Designing an antibody against a bacterial TfoX N-terminal domain-containing protein

A glutamate stands out at this site, a negative charge on a helix right beside a patch of hydrophobic side chains. It belongs to our target, a bacterial TfoX N-terminal domain-containing protein, and the binder is an antibody Fv. All structures and outcomes here are computed, and none has been measured in a laboratory.

Target sequence: MAPKHDGFRDFVLDQLNGLPGLTHRAMFGGYGLYCGRVFFGIIHKGRLYFKTNAATAPRYREREMKRFRPNAKQTLNTYYEVPVDVLEDAGELTIWAQQASNL

Starting antibody: VH: QVQLQESGPGLVAPSQSLSITCTVSGFSLTSYVVNWVRQPPGKGLEWLGMIYRKGHTFYNSALKSRLSISKDNSKSQVFLKMNSLHTDDTARYYCARSKKDYIDYWGQGTTLTVSS VL: DIVLTQSPASLSASVGETVTITCRASGNIDGDLAWYQQKQGKSPQLLVYSASKLADGVPSRFSGSGSGTQYSLKINSLQPEDFGSYYCQHETYSSATFGGGTKLEIK

Backbone model:
Amino acid sequence: MAPKHDGFRDFVLDQLNGLPGLTHRAMFGGYGLYCGRVFFGIIHKGRLYFKTNAATAPRYREREMKRFRPNAKQTLNTYYEVPVDVLEDAGELTIWAQQASNL
Amino acid sequence: QVQLQESGPGLVAPSQSLSITCTVSGFSLTSYVVNWVRQPPGKGLEWLGMIYRKGHTFYNSALKSRLSISKDNSKSQVFLKMNSLHTDDTARYYCARSKKDYIDYWGQGTTLTVSS
Amino acid sequence: DIVLTQSPASLSASVGETVTITCRASGNIDGDLAWYQQKQGKSPQLLVYSASKLADGVPSRFSGSGSGTQYSLKINSLQPEDFGSYYCQHETYSSATFGGGTKLEIK
């Protein structure tokens, strides 16, 4: 079944219009985000998550962002929710996406 | 301090359009998301849509074709427009501010009656 | 889209009793749940956010709990001002949904 229009997905893609090589694929009941072949982000149930490592995760945690939980029993430990102030600022969001894609 | 106040026409005929204004004070529309929520008499709360600080909008999918939300940051006003009114659209209409993942302040609401 | 199912729809209780209202989500919402109180003729007011955090000025007799898909609001030692309707809510960046409400009436 083809997915319906997803207003949040379209919003995120528009905000990241300046990120070269951005593609998306259905996964986890939402969408996975790729920069080229690099999986760096997840759109799931109206929220956006980016891949992190030990150096980048603290900026998410200090903002009290949660890790991605596709269901009650799983947690993807390296994916954190993007803060709303970053999400709404296309320039800042693109910077955070570039960092996530280069880990 | 933080206040939201709705004003609207009160009574509108079916098939006409609704315009409600939410005037805010104590905060800037460039810093917060504002929601529209309605409550039919004796019934529960129904979310209608939201407008982000930079003007992006999202709507209840069941009502999206009839709704438009906009704002004027300089006047501290948020606007709800609804077309093709039915008697089922009779409700109290609220504007409400979001903080992260929840609404922290509600307006007092304004009643719309759709009747011939 | 997430659907929130509240129970019971109505509840009668006496001053001094302890009551519990539940909210079940159709999918995992990971604690992103708020509770609102609405007294008759008034607008809703925030009670609890993030499942268990009390809003400023809310008496400690209110408490929220839950995880995953199941959440509760507990009101210890009911006071006369606690009667009214209660709603749970889940909000994302692009949507919000409310439970159907629970009317709490004096017995």

Antibody residues are marked HC for the heavy chain or LC for the light chain, and unmarked residues are the target's. Numbering runs sequentially along each chain, without an antibody scheme.

The glutamate is E88, initially met by HC Y52 and HC R53 of CDR-H2. The hydrophobic patch comprises F8, F11, V84 and L87, and a basic region including R47, K66 and R69 faces mostly the light chain. Each mutant is built on the best design so far, called the template, and compared with it.

1. HC Y52->R, in CDR-H2, is predicted to boost binding. The tyrosine rests against E88, whereas the arginine forms a salt bridge with it, alongside that of HC R53. Charge pairing is a plausible reason for the gain, but the whole pose also shifts. LC Y93 now reaches F11 and E88, hydrogen bonding to the latter, while HC F58 leaves F8, and backbone hydrogen bonds from HC R53 to E88 and LC D30 to K66 disappear. This mutant becomes the template.

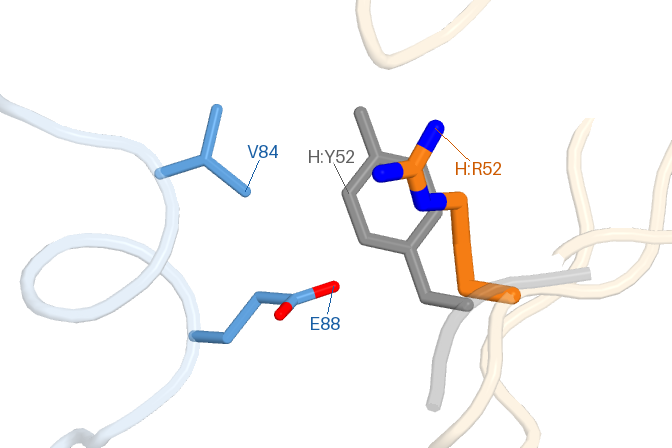
HC Y52->R near V84 and E88, with the old side chain in gray, the new one in orange and target residues in blue. Only one of the repeated predictions is pictured each time, with dashes for its possible hydrogen bonds; some don't hold up in repeat predictions, and the text doesn't count them.

2. LC I29->L, in CDR-L1, leaves predicted affinity about the same. The isoleucine only grazes R47, and the leucine makes a backbone hydrogen bond to it, a contact that needs no particular side chain. LC D30 settles against K66 while LC I2 leaves K45, so gains and losses may cancel. The template is unchanged.

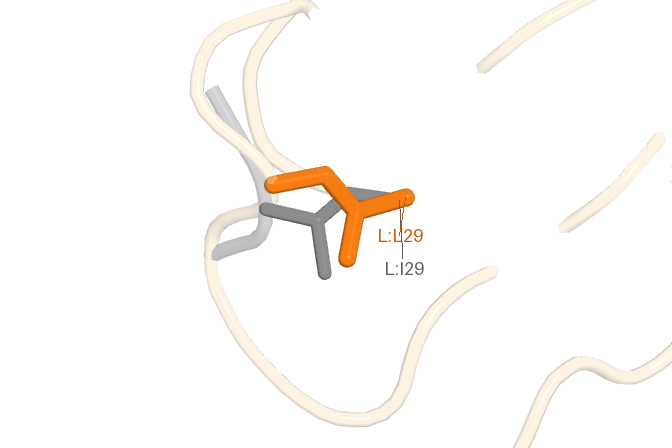
LC I29->L, with no target residue near enough to draw.

3. With LC N28->W and LC Y93->F, the mutant outperforms the template in silico. In CDR-L1, an asparagine that hardly reaches R69 gives way to a broad ring lying against A72, and nearby LC D30 gains a salt bridge with K66. In CDR-L3, phenylalanine keeps the tyrosine's packing against F8, F11, V84, L87 and E88 but lacks the hydroxyl that bonded to E88. Added packing or a less polar ring in the patch could explain the gain, and we cannot separate them. Both replacements are carried forward.

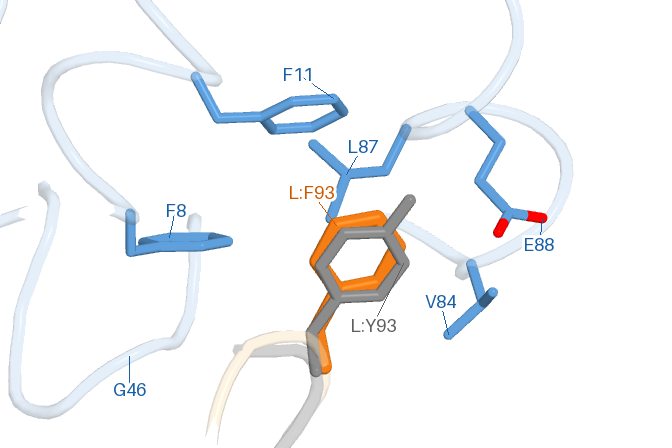
LC Y93->F among F8, F11, V84, L87 and E88.

4. LC D32->T with LC S94->A makes no clear difference to predicted binding. In CDR-L1, the aspartate's salt bridge with R47 becomes a hydrogen bond from threonine, and in CDR-L3 alanine sits against F8 as serine did. HC F58 gains contact with G7, while LC D30 loses its bridge to K66. R47 appears to accept a neutral polar partner, although opposing effects could be hidden in the pair. We keep the template.

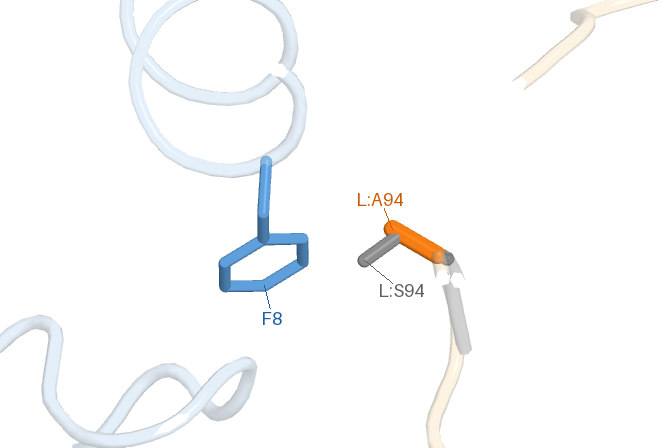
LC S94->A beside F8.

5. Combining LC D32->T with LC T92->V gives a mutant about level with the template in silico. Again a hydrogen bond replaces the salt bridge to R47. In CDR-L3, LC T92 only skims K45 and G46, whereas valine, similar in shape but nonpolar, fits against G46 and R47. The closer fit brings no net benefit in this combination, and the template stands.

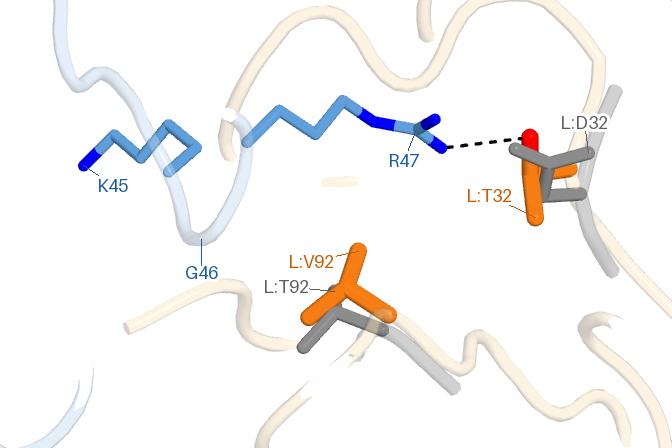
LC T92->V and LC D32->T with K45, G46 and R47.

6. For HC R53->K with LC F93->Y, predicted affinity is lower. The arginine's salt bridge to E88 is lost, and lysine, despite its equal charge, finds no lasting contact. The tyrosine keeps the packing in the patch and restores the hydrogen bond to E88, and HC F58 picks up G7. Arginine's longer reach and broad guanidinium group may suit E88 better, though the returning hydroxyl could share the blame. Neither replacement is kept.

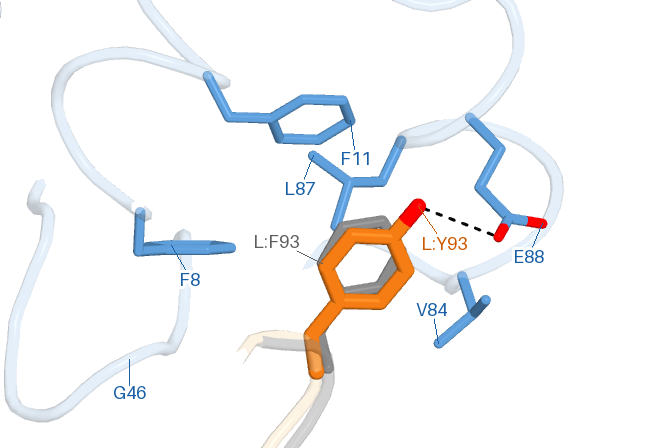
LC F93->Y among F8, F11, V84, L87 and E88.

7. LC T92->V together with LC S94->A is predicted to boost binding. Valine lies against G46, which threonine only brushed, and alanine preserves the contact with F8. Elsewhere, LC D1 gains packing and a salt bridge with K4, and LC W28 reaches N71. A less polar CDR-L3 may suit this surface. Neither replacement gave a gain when paired with LC D32->T, so their effects seem to depend on context. Both enter the template.

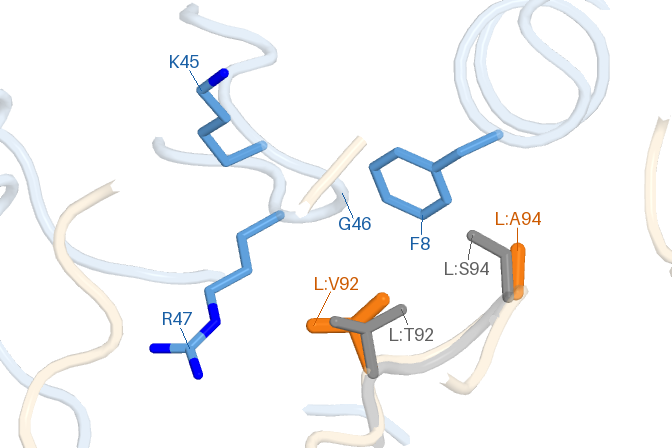
LC T92->V and LC S94->A with F8, K45, G46 and R47.

8. The mutant carrying HC R52->W, HC R53->S and LC F93->K underperforms by a wide margin in silico. E88 loses its salt bridges to the arginines, receiving instead a backbone hydrogen bond from serine and packing from tryptophan, which also meets F11. The lysine still touches V84 and L87 and pairs with E81, but it abandons F8, F11 and E88 and brings positive charge close to R47. HC D101 gains a bridge to R47, while LC D1 leaves K4 and LC W28 leaves R69. Lost charge pairing and a charge in the hydrophobic patch are both likely costs. The mutant is discarded.

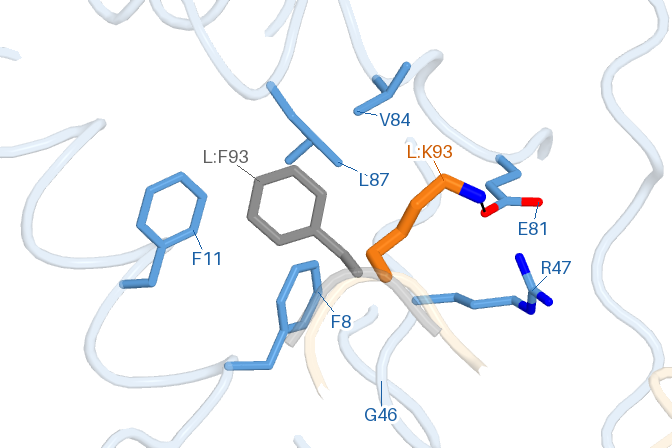
LC F93->K with F8, F11, R47, E81, V84 and L87.

9. After HC T57->K, in CDR-H2, predicted affinity is essentially unchanged. Neither side chain holds a contact with the target, so adding positive charge to this loop seems insufficient without a partner. The link between LC D1 and K4 vanishes at no evident cost, suggesting that it matters little. The template stays.

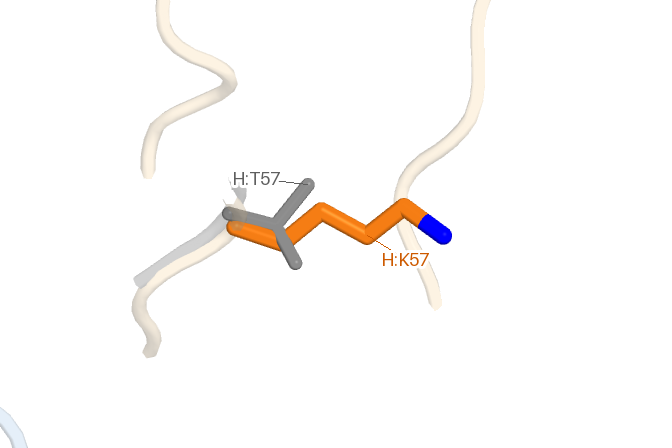
HC T57->K, with no target residue within drawing distance.

10. LC F93->M is predicted to diminish binding. Methionine touches the same residues as phenylalanine: F8, F11, V84, L87 and E88. Elsewhere, HC R52 gains packing on E88, HC K54 loses it, and LC D1 parts from K4. These contacts do not readily explain the loss. A reasonable inference is that a rigid aromatic ring fills the space beside F8 and F11 better than a flexible chain. Phenylalanine is retained.

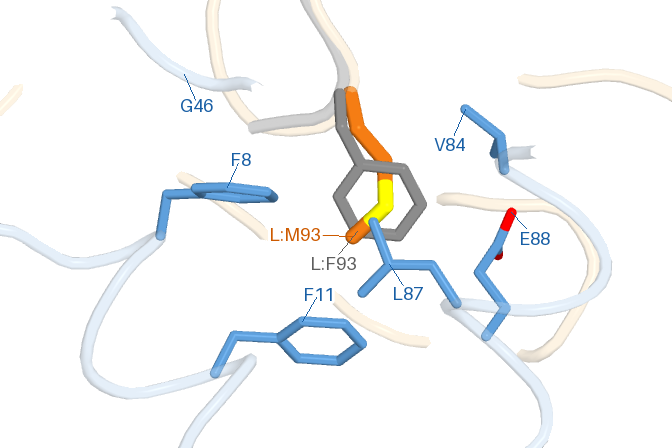
LC F93->M among F8, F11, V84, L87 and E88.

11. HC R52->V with LC W28->N underperforms in silico. Valine touches E88 but cannot pair with its charge, and asparagine only grazes the loop residues R69, N71 and A72 that tryptophan covered. New backbone hydrogen bonds from HC R53 and HC K54 to E88, and a bridge from LC D30 to R69, apparently do not compensate. LC D1 again leaves K4. Either replacement could be responsible, and both are dropped.

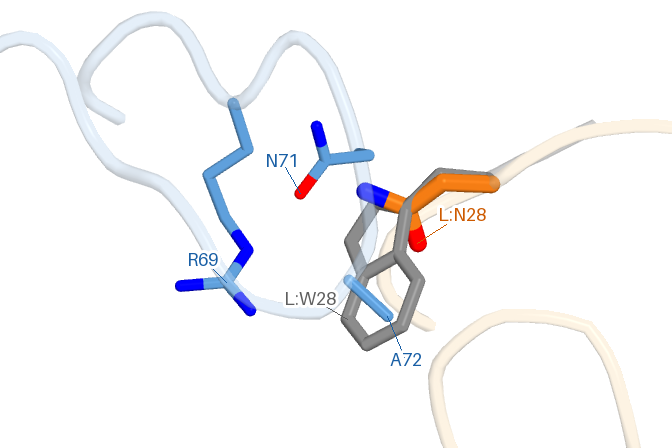
LC W28->N beside R69, N71 and A72.

12. With HC S98->T, LC G31->D and LC D32->T, predicted affinity is higher. HC position 98, in CDR-H3, and LC position 31, in CDR-L1, have no stable target contact before or after. LC T32 trades the salt bridge with R47 for a hydrogen bond, while LC D1 leaves K4 and LC W28 leaves N71. The contacts do not account for the gain. Perhaps the new aspartate preserves negative charge near the basic region, or the loops are better supported. All three replacements join the template.

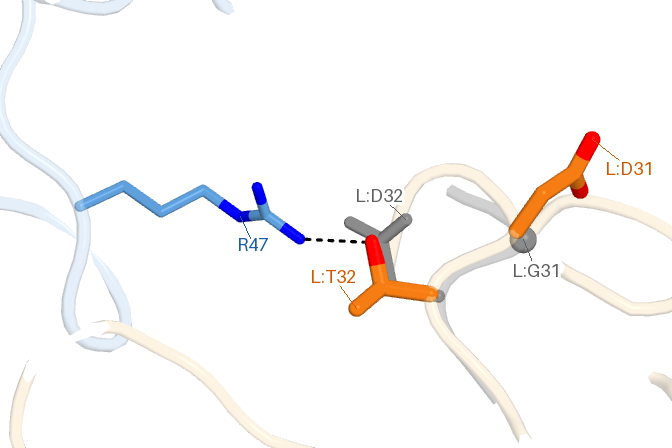
LC D32->T and LC G31->D with R47.

13. The combination of HC R52->Y, HC K54->N and LC F93->S is predicted to diminish binding sharply. In the template, HC R52 pairs with E88, HC K54 lightly touches E88 and D89, and LC F93 fills the patch. The mutant cannot be placed reliably on the target, so its contacts are unknown. Removing a salt bridge and a large hydrophobic ring together plausibly leaves too little to anchor it. The template is kept.

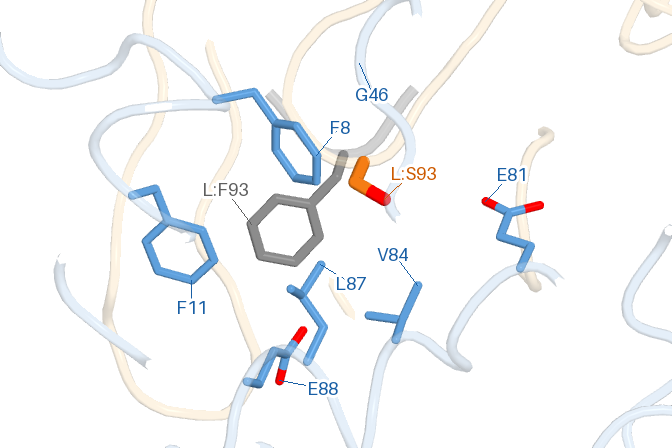
LC F93->S with F8, F11, V84, L87 and E88.

14. LC V92->T, on its own, underperforms in silico. Valine fits against G46 and R47, whereas threonine keeps only G46, although LC D30 gains a salt bridge with R47. Exchanging a methyl for a hydroxyl hardly alters size, so the result suggests that nonpolar packing is what counts here. Valine stays.

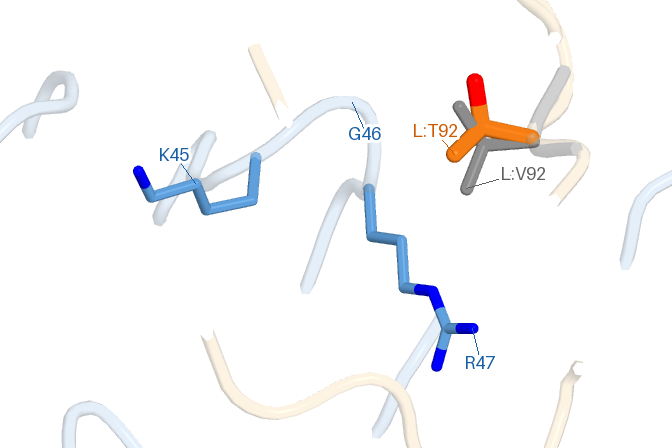
LC V92->T beside K45, G46 and R47.

15. For HC R53->N with HC F58->L, both in CDR-H2, predicted affinity is much lower. The short, neutral asparagine scarcely reaches E88, where arginine offered packing and a salt bridge. Leucine loses the phenylalanine's contacts with G7 and F11 and finds no others. Both losses probably matter, but their shares are unknown. Neither replacement is adopted.

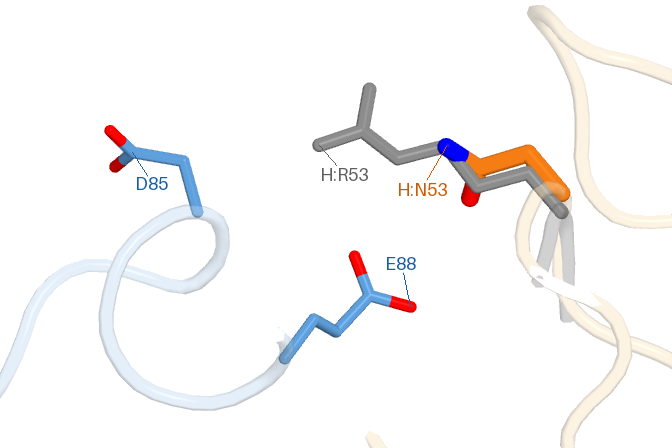
HC R53->N near D85 and E88.

The best design overall is mutant 12, which far outperforms the starting antibody in silico and has a confidently modelled interface. It carries HC Y52->R and HC S98->T, with LC N28->W, LC G31->D, LC D32->T, LC T92->V, LC Y93->F and LC S94->A.

Final antibody: VH: QVQLQESGPGLVAPSQSLSITCTVSGFSLTSYVVNWVRQPPGKGLEWLGMIRRKGHTFYNSALKSRLSISKDNSKSQVFLKMNSLHTDDTARYYCARTKKDYIDYWGQGTTLTVSS VL: DIVLTQSPASLSASVGETVTITCRASGWIDDTLAWYQQKQGKSPQLLVYSASKLADGVPSRFSGSGSGTQYSLKINSLQPEDFGSYYCQHEVFASATFGGGTKLEIK

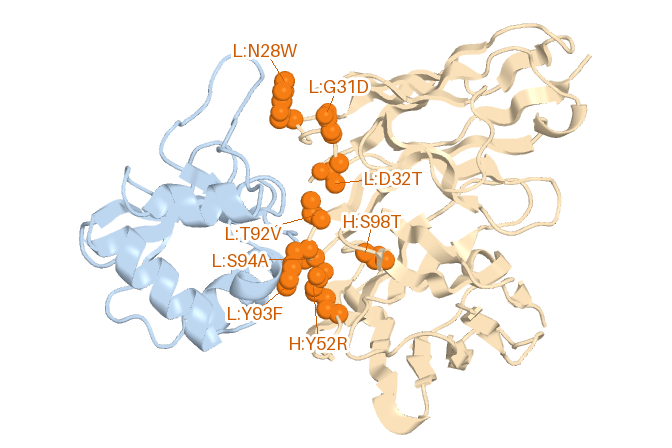
The final complex, with the target in pale blue, the antibody in pale orange and side chains that differ from the start as orange spheres.

What, then, does this target want? The predictions favor arginines at HC 52 and HC 53 to pair with E88, phenylalanine at LC 93 against F8, F11, V84 and L87, and a nonpolar valine at LC 92 against G46 and R47. Single replacements support the choices at HC 52, LC 92 and LC 93. The evidence for HC 53 comes from combined replacements, as does that for an aromatic ring at HC 58 over G7 and F11, tryptophan at LC 28 against R69 and A72, and a small side chain at LC 94 beside F8. A neutral hydrogen bonding residue at LC 32 appears sufficient for R47. The predictions argue against flexible, charged or small polar side chains at LC 93, a hydroxyl at LC 92, and replacements that give up the salt bridges to E88.